# Substitutions in a minibinder against an RsaL-like HTH protein

The target is an RsaL-like HTH domain-containing protein from Betaproteobacteria.

Target sequence: MKAPNYTGEEVLAIRKKLRMNQMEFWWPLGITQSGGSRYESGRNIPKTVQKLLAIAYGTEKQSAAVVEALRKRDA

Starting binder sequence: STMAERFLERVHMELLIQIALAIREMIRLGLSPEEIKKLLKKMKKQRKKAQKAARKMAKKIQKIEEILNN

Structure prediction before any mutation:
């Protein structure tokens, strides 16, 4: 199972397609608007944040795979 | 304590998963960003209650772990 690995450019594109501002997009995941802005600009996105992005905003297949992996004891 | 820490980590992770899945579903249903914000505020209040209850349970787990280790 592949770990999610979004770039800042990809996350920016996803947010624009959803027509959400940075506060609307990042605040629900527990990330500040300024922190989200830094991720979109290329700051390294931590693995935990990568997983939340995949669950909330990724494809249905990737979202389900990440949730399943997080809920497994061996994951 | 290891048992109590593992319990809190699992509760924290599960609450984040539930919020992320809720965001996904609200977008799928076509809710506006304003509607999503209102529902997420309600969910975050429920999350705070769950976190508080989890910390109380973790204290009980820590006490049990101390008994088992002595």
């Amino acid at each position: 199972m592949k770990a999610p690995n979004y770039t800042g450019e990809e996350v920016l594109a996803i947010r624009k397609k959803l027509r959400m501002n940075q506060m609307e997009f990042w605040w629900p995941l527990g990330i500040t608007q300024s922190g989200g802005s830094r991720y979109e600009s290329g700051r390294n996105i931590p693995k935990t944040v990568q997983k939340l992005l995949a669950i909330a905003y990724g494809t249905e297949k990737q979202s389900a795979a990440v949730v399943e992996a997080l809920r497994k004891r061996d994951a | 304590s290891t048992m109590a820490e593992r319990f809190l980590e699992r509760v924290h992770m599960e609450l984040l998963i539930q919020i992320a899945l809720a965001i996904r579903e609200m977008i799928r249903l076509g809710l506006s960003p304003e509607e999503i914000k209102k529902l997420l505020k309600k969910m975050k209040k429920q999350r705070k209650k769950a976190q508080k209850a989890a910390r109380k349970m973790a204290k009980k787990i820590q006490k049990i772990e101390e008994i088992l280790n002595n």

The structures and binding effects described here, however plausible, are computed rather than measured.

## 1. L21Y/I23S

What happens when L21Y/I23S puts tyrosine and serine into the binder's first helix?

Result: The pair is predicted to impair binding greatly. Binder L21 rests against target I55 and V67, whereas Y21 keeps only I55. Binder I23 meets target P28, A56 and Y57, whereas S23 reaches only P28, and binder P33 also loses target E24. Reduced hydrophobic packing is a likely cause, though neither substitution is isolated. The starting design remains the running best.

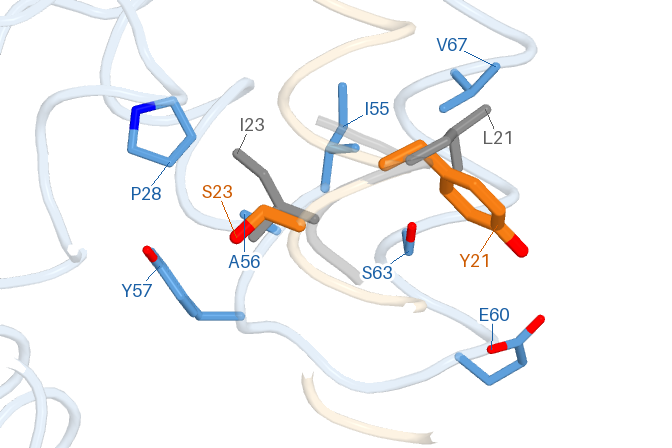
L21Y/I23S, with old side chains in gray, new ones in orange, and target residues including P28, I55, Y57 and V67 in blue. Here and below, any dashes link polar atoms that lie close in one sampled model; the discussion ignores those that don't recur across predictions.

## 2. K41I

What does K41I, an exchange of lysine for isoleucine in the second helix, do?

Result: Predicted binding is about the same. Binder K41 only grazes target W27, and I41 makes no lasting contact, so there seems little to lose here. The substitution is not kept.

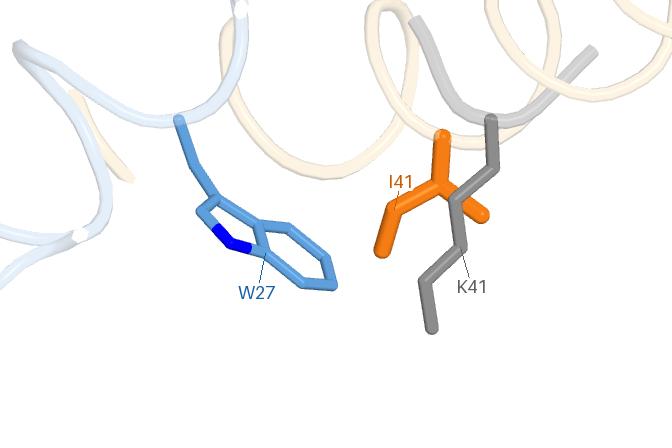
K41I beside target W27.

## 3. I36R

How does I36R, which adds a positive charge to the second helix, affect binding?

Result: This substitution is predicted to improve binding. Binder I36 has no stable contact with the target, but R36 forms a salt bridge with target E24. The long, charged side chain appears to suit this acidic partner well enough to outweigh the loss of binder P33's packing against it. This variant becomes the running best.

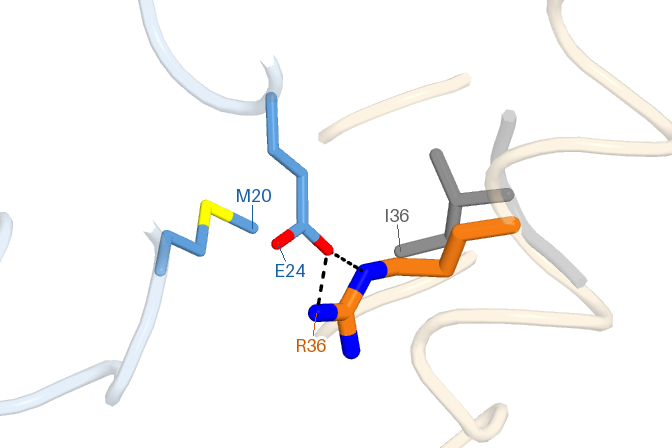
I36R with target M20 and E24.

## 4. R47W

What follows from R47W, which places a large aromatic group in the second helix?

Result: No clear change in binding is predicted. Binder R47 brushes target P28, while W47 finds no consistent partner, so its ring probably adds little buried surface. Binder P33 regains target E24 without evident benefit. The running best stands.

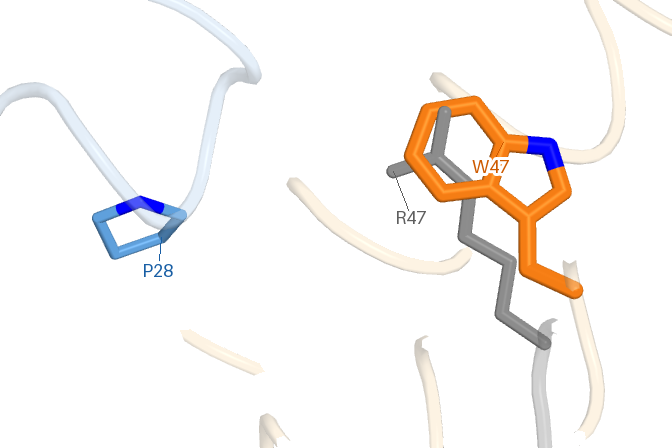
R47W near target P28.

## 5. R24W

What does the same exchange do in the first helix, as R24W?

Result: Binding is expected to stay much as it is. Binder R24 hydrogen-bonds to the backbone of target I55, G58 and T59 and lies against A56 and S63. W24 retains the bond to target G58 and packs against A56 and E60, while binder I23 loses target L29. The ring's packing may make up for the missing hydrogen bonds. Arginine is retained.

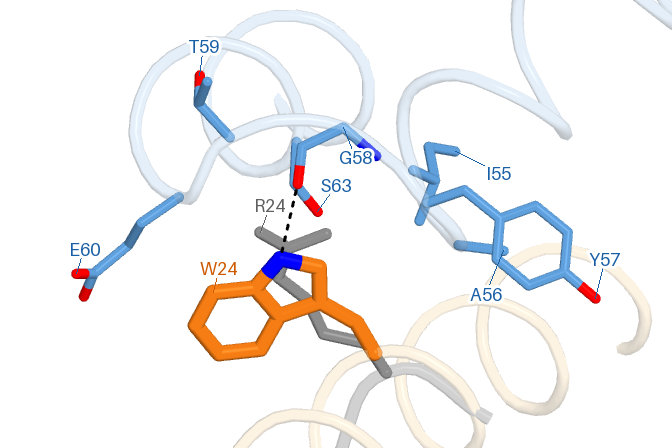
R24W with target I55 through E60 and S63.

## 6. E14Q/R24L

What if E14Q/R24L removes a negative and a positive charge from the first helix?

Result: The combination is predicted to impair binding severely. In the running best, binder E14 forms a salt bridge with target R71, and binder R24 bonds to the target backbone. Glutamine lacks the charge for the first role, and leucine's side chain lacks donors for the second. However, the variant cannot be placed reliably on the target, so its contacts and each substitution's share are unknown. Neither is kept.

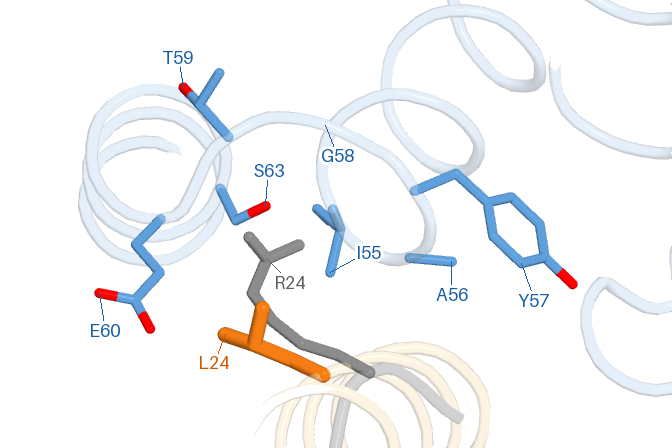
R24L with target I55 through E60 and S63.

## 7. E14L

How does the binder respond to E14L alone, trading glutamate for leucine?

Result: E14L is predicted to impair binding. The salt bridge to target R71 gives way to a glancing contact with target D74. Nearby, binder I17 gains target I55 but loses V67 and R71. The charge pair may therefore both attract the target and hold the neighbouring hydrophobic packing in place. The running best keeps E14.

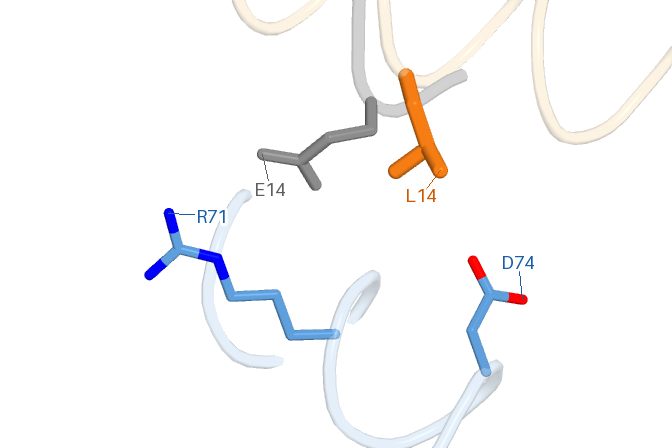
E14L with target R71 and D74.

## 8. I23M/K44Y

What comes of I23M/K44Y, which alters the first and second helices together?

Result: The prediction is for essentially unchanged binding. Like I23, binder M23 contacts target P28 and Y57, but it exchanges target L29 and A56 for M20. Binder Y44 preserves lysine's packing against target W27 and adds a hydrogen bond to its backbone. The effects may each be small, or they may cancel. Neither substitution carries forward.

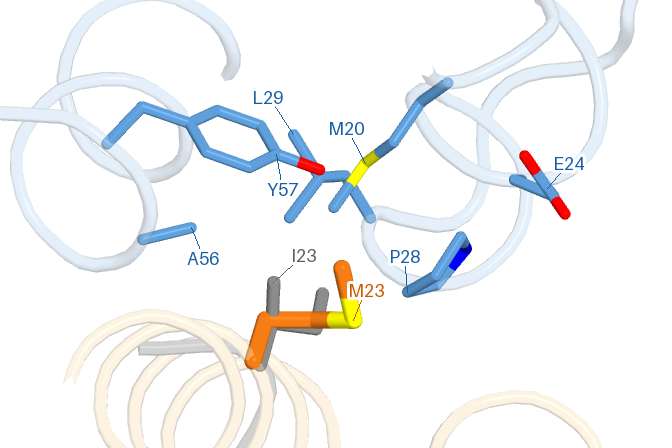
I23M among target M20, E24, P28, L29, A56 and Y57.

## 9. Q51K/M57Q

What is the effect of Q51K/M57Q, farther along the second helix?

Result: This variant is about level with the running best in predicted binding. Neither binder position holds a contact with the target before or after, which probably explains the indifference. Both substitutions are set aside.

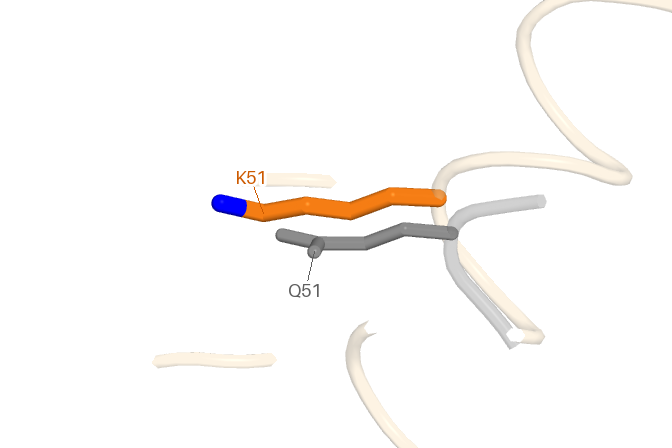
Q51K, with no target residue near enough to be drawn.

## 10. L21S

What happens when L21S puts a small polar side chain in the first helix?

Result: The change is predicted to impair binding. Binder L21 sits against target I55 and V67, but S21 only skims them. Serine is presumably too short and polar to cover this nonpolar patch. Leucine stays in the running best.

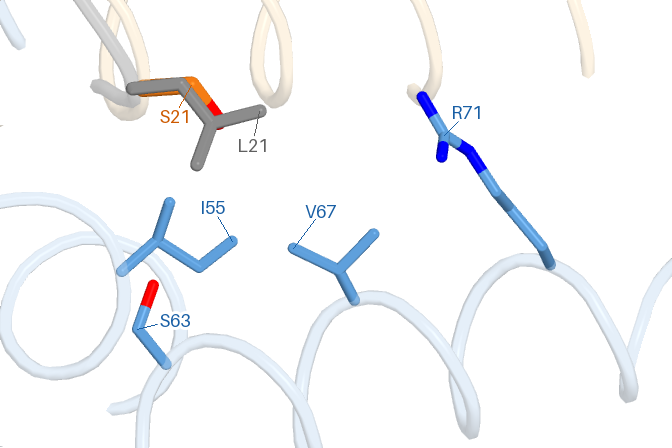
L21S with target I55, S63, V67 and R71.

## 11. A20I

How does A20I, enlarging the neighbouring alanine to isoleucine, turn out?

Result: Computed binding hardly shifts. Binder A20 contacts target I55 and A56, and I20 adds L29 and L52. Binder I19 gains target W27, while binder R24 gains a hydrogen bond to the backbone of target A56 and a salt bridge with E60. Against this, binder I17 loses target L70, and binder L21 loses target I55 and V67. Gains and losses appear to balance, and alanine is retained.

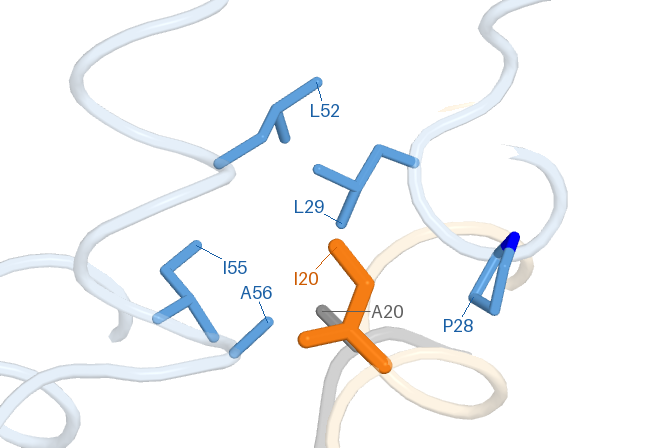
A20I among target P28, L29, L52, I55 and A56.

## 12. R24I

What does R24I do by replacing arginine with a branched hydrocarbon?

Result: Little difference in binding is predicted. Arginine's hydrogen bonds to target I55, G58 and T59 disappear, but binder I24 packs against target A56 and E60, and its backbone bonds to that of A56. Binder R28 gains a salt bridge with target E60, while binder I23 loses target L29. As with tryptophan, new contacts seem to compensate. The running best is unchanged.

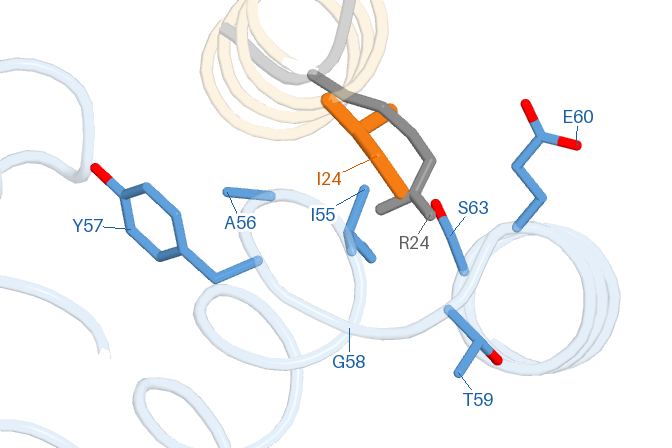
R24I with target I55 through E60 and S63.

## 13. A20F/R47Y

What happens when A20F/R47Y introduces aromatic rings into the first and second helices?

Result: Together they are predicted to impair binding sharply. Binder A20 normally fits against target I55 and A56, and binder R47 lightly touches target P28, but the variant has no dependable bound arrangement to compare. Since A20I and R47W are each tolerated, one possibility is that phenylalanine exceeds the room at position 20, though this pair cannot establish that. Both are dropped.

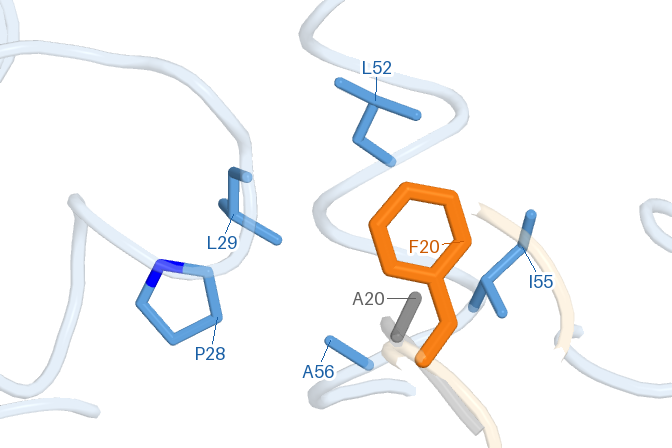
A20F among target P28, L29, L52, I55 and A56.

## 14. L16R

How does L16R, swapping leucine for arginine in the first helix, fare?

Result: Modelled binding remains similar. Binder R16 maintains leucine's contact with target L52 and adds a hydrogen bond to the backbone of target L29. Its hydrocarbon stem probably stands in for leucine, while the new bond may only repay the cost of shielding a charge from water. It is not adopted.

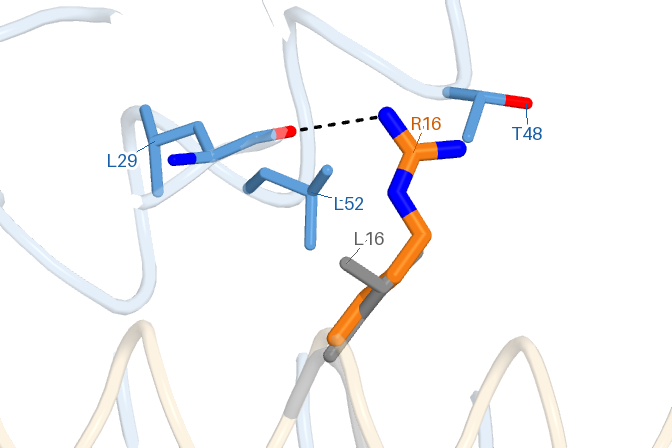
L16R with target L29, T48 and L52.

## 15. K44L

What follows when K44L replaces a second-helix lysine with leucine?

Result: The substitution is predicted to leave binding roughly where it is. Binder K44 lies against target W27, whereas L44 makes only faint contact with target P28. Binder I23 also loses target L29. Lysine's contact thus seems dispensable, but the running best stays as it is.

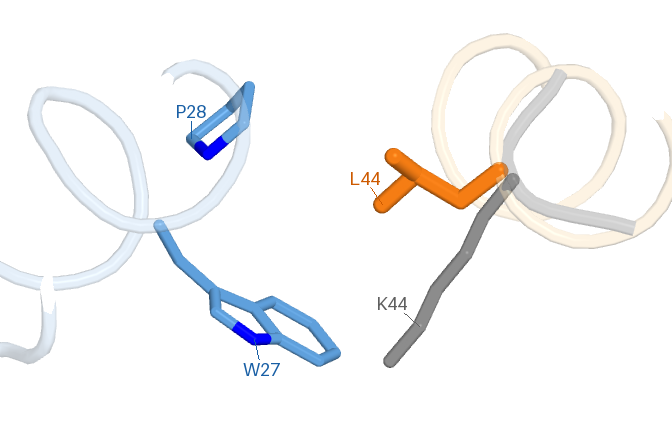
K44L beside target W27 and P28.

## 16. I19G/K44F

What does I19G/K44F do, with glycine in the first helix and phenylalanine in the second?

Result: This pair is predicted to improve binding. Binder I19 packs against target P28 and binder K44 against target W27, yet G19 and F44 scarcely reach those partners. Elsewhere, binder M43 and R47 settle onto target P28, binder L40 leaves it, and binder R24 loses its packing against target A56. Removing isoleucine's bulk might let the second helix sit differently, but the contacts do not clearly explain the gain, and neither substitution can be credited alone. This variant becomes the running best.

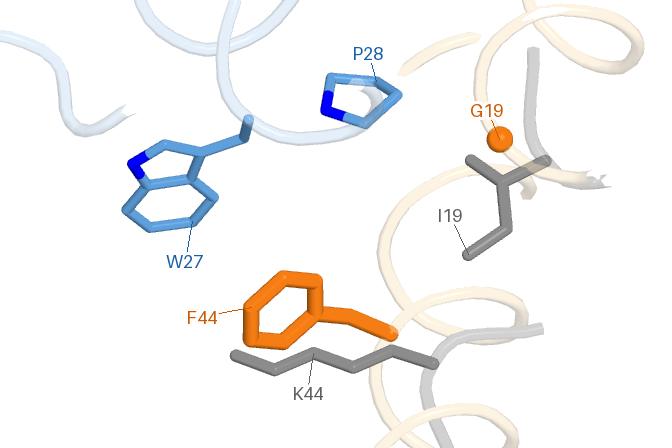
I19G/K44F with target W27 and P28.

## The final design and what the predictions favor

The best design overall carries I19G/I36R/K44F, a combination predicted to improve binding greatly over the start.

Final binder sequence: STMAERFLERVHMELLIQGALAIREMIRLGLSPEERKKLLKKMFKQRKKAQKAARKMAKKIQKIEEILNN

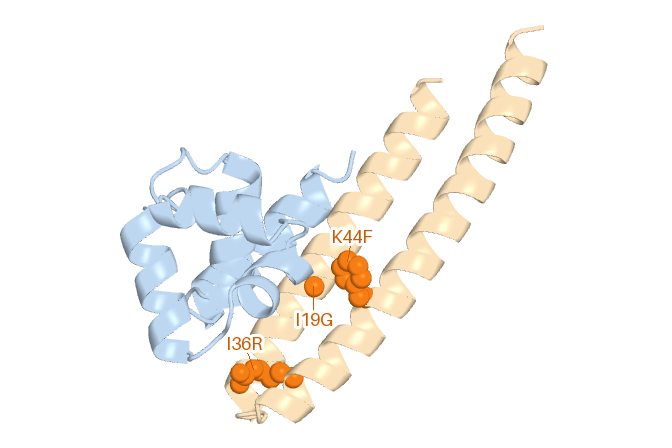
The whole final complex, with the target pale blue, the binder pale orange and side chains that differ from the start as orange spheres.

The predictions favor a largely hydrophobic face on the binder's first helix. Binder I17 covers target V67, L70 and R71, while binder L16, A20 and L21 together cover target L29, L52, I55 and A56. Binder I23 and I27 extend this surface to target L18, P28 and Y57. Leucine is preferred at binder position 21, alanine or isoleucine fits at 20, and a sizeable nonpolar side chain appears to suit 23.

Around that face, they favor complementary charges: glutamate at binder position 14 for target R71, and arginine at 36 for target E24. In the final design, binder R36 also bonds to the backbone of target R19, and binder M43 and R47 pack against target P28, with G19 and F44 supported only as a pair. Binder R24 bonds to the target backbone around G58, though tryptophan or isoleucine serves about as well, as does arginine at binder position 16.

The predictions argue against giving up the charge at binder position 14, placing serine against the hydrophobic patch, or using the combinations L21Y/I23S, E14Q/R24L and A20F/R47Y. The substitutions tried at binder positions 41, 51 and 57, which have little or no contact with the target, offer no predicted gain.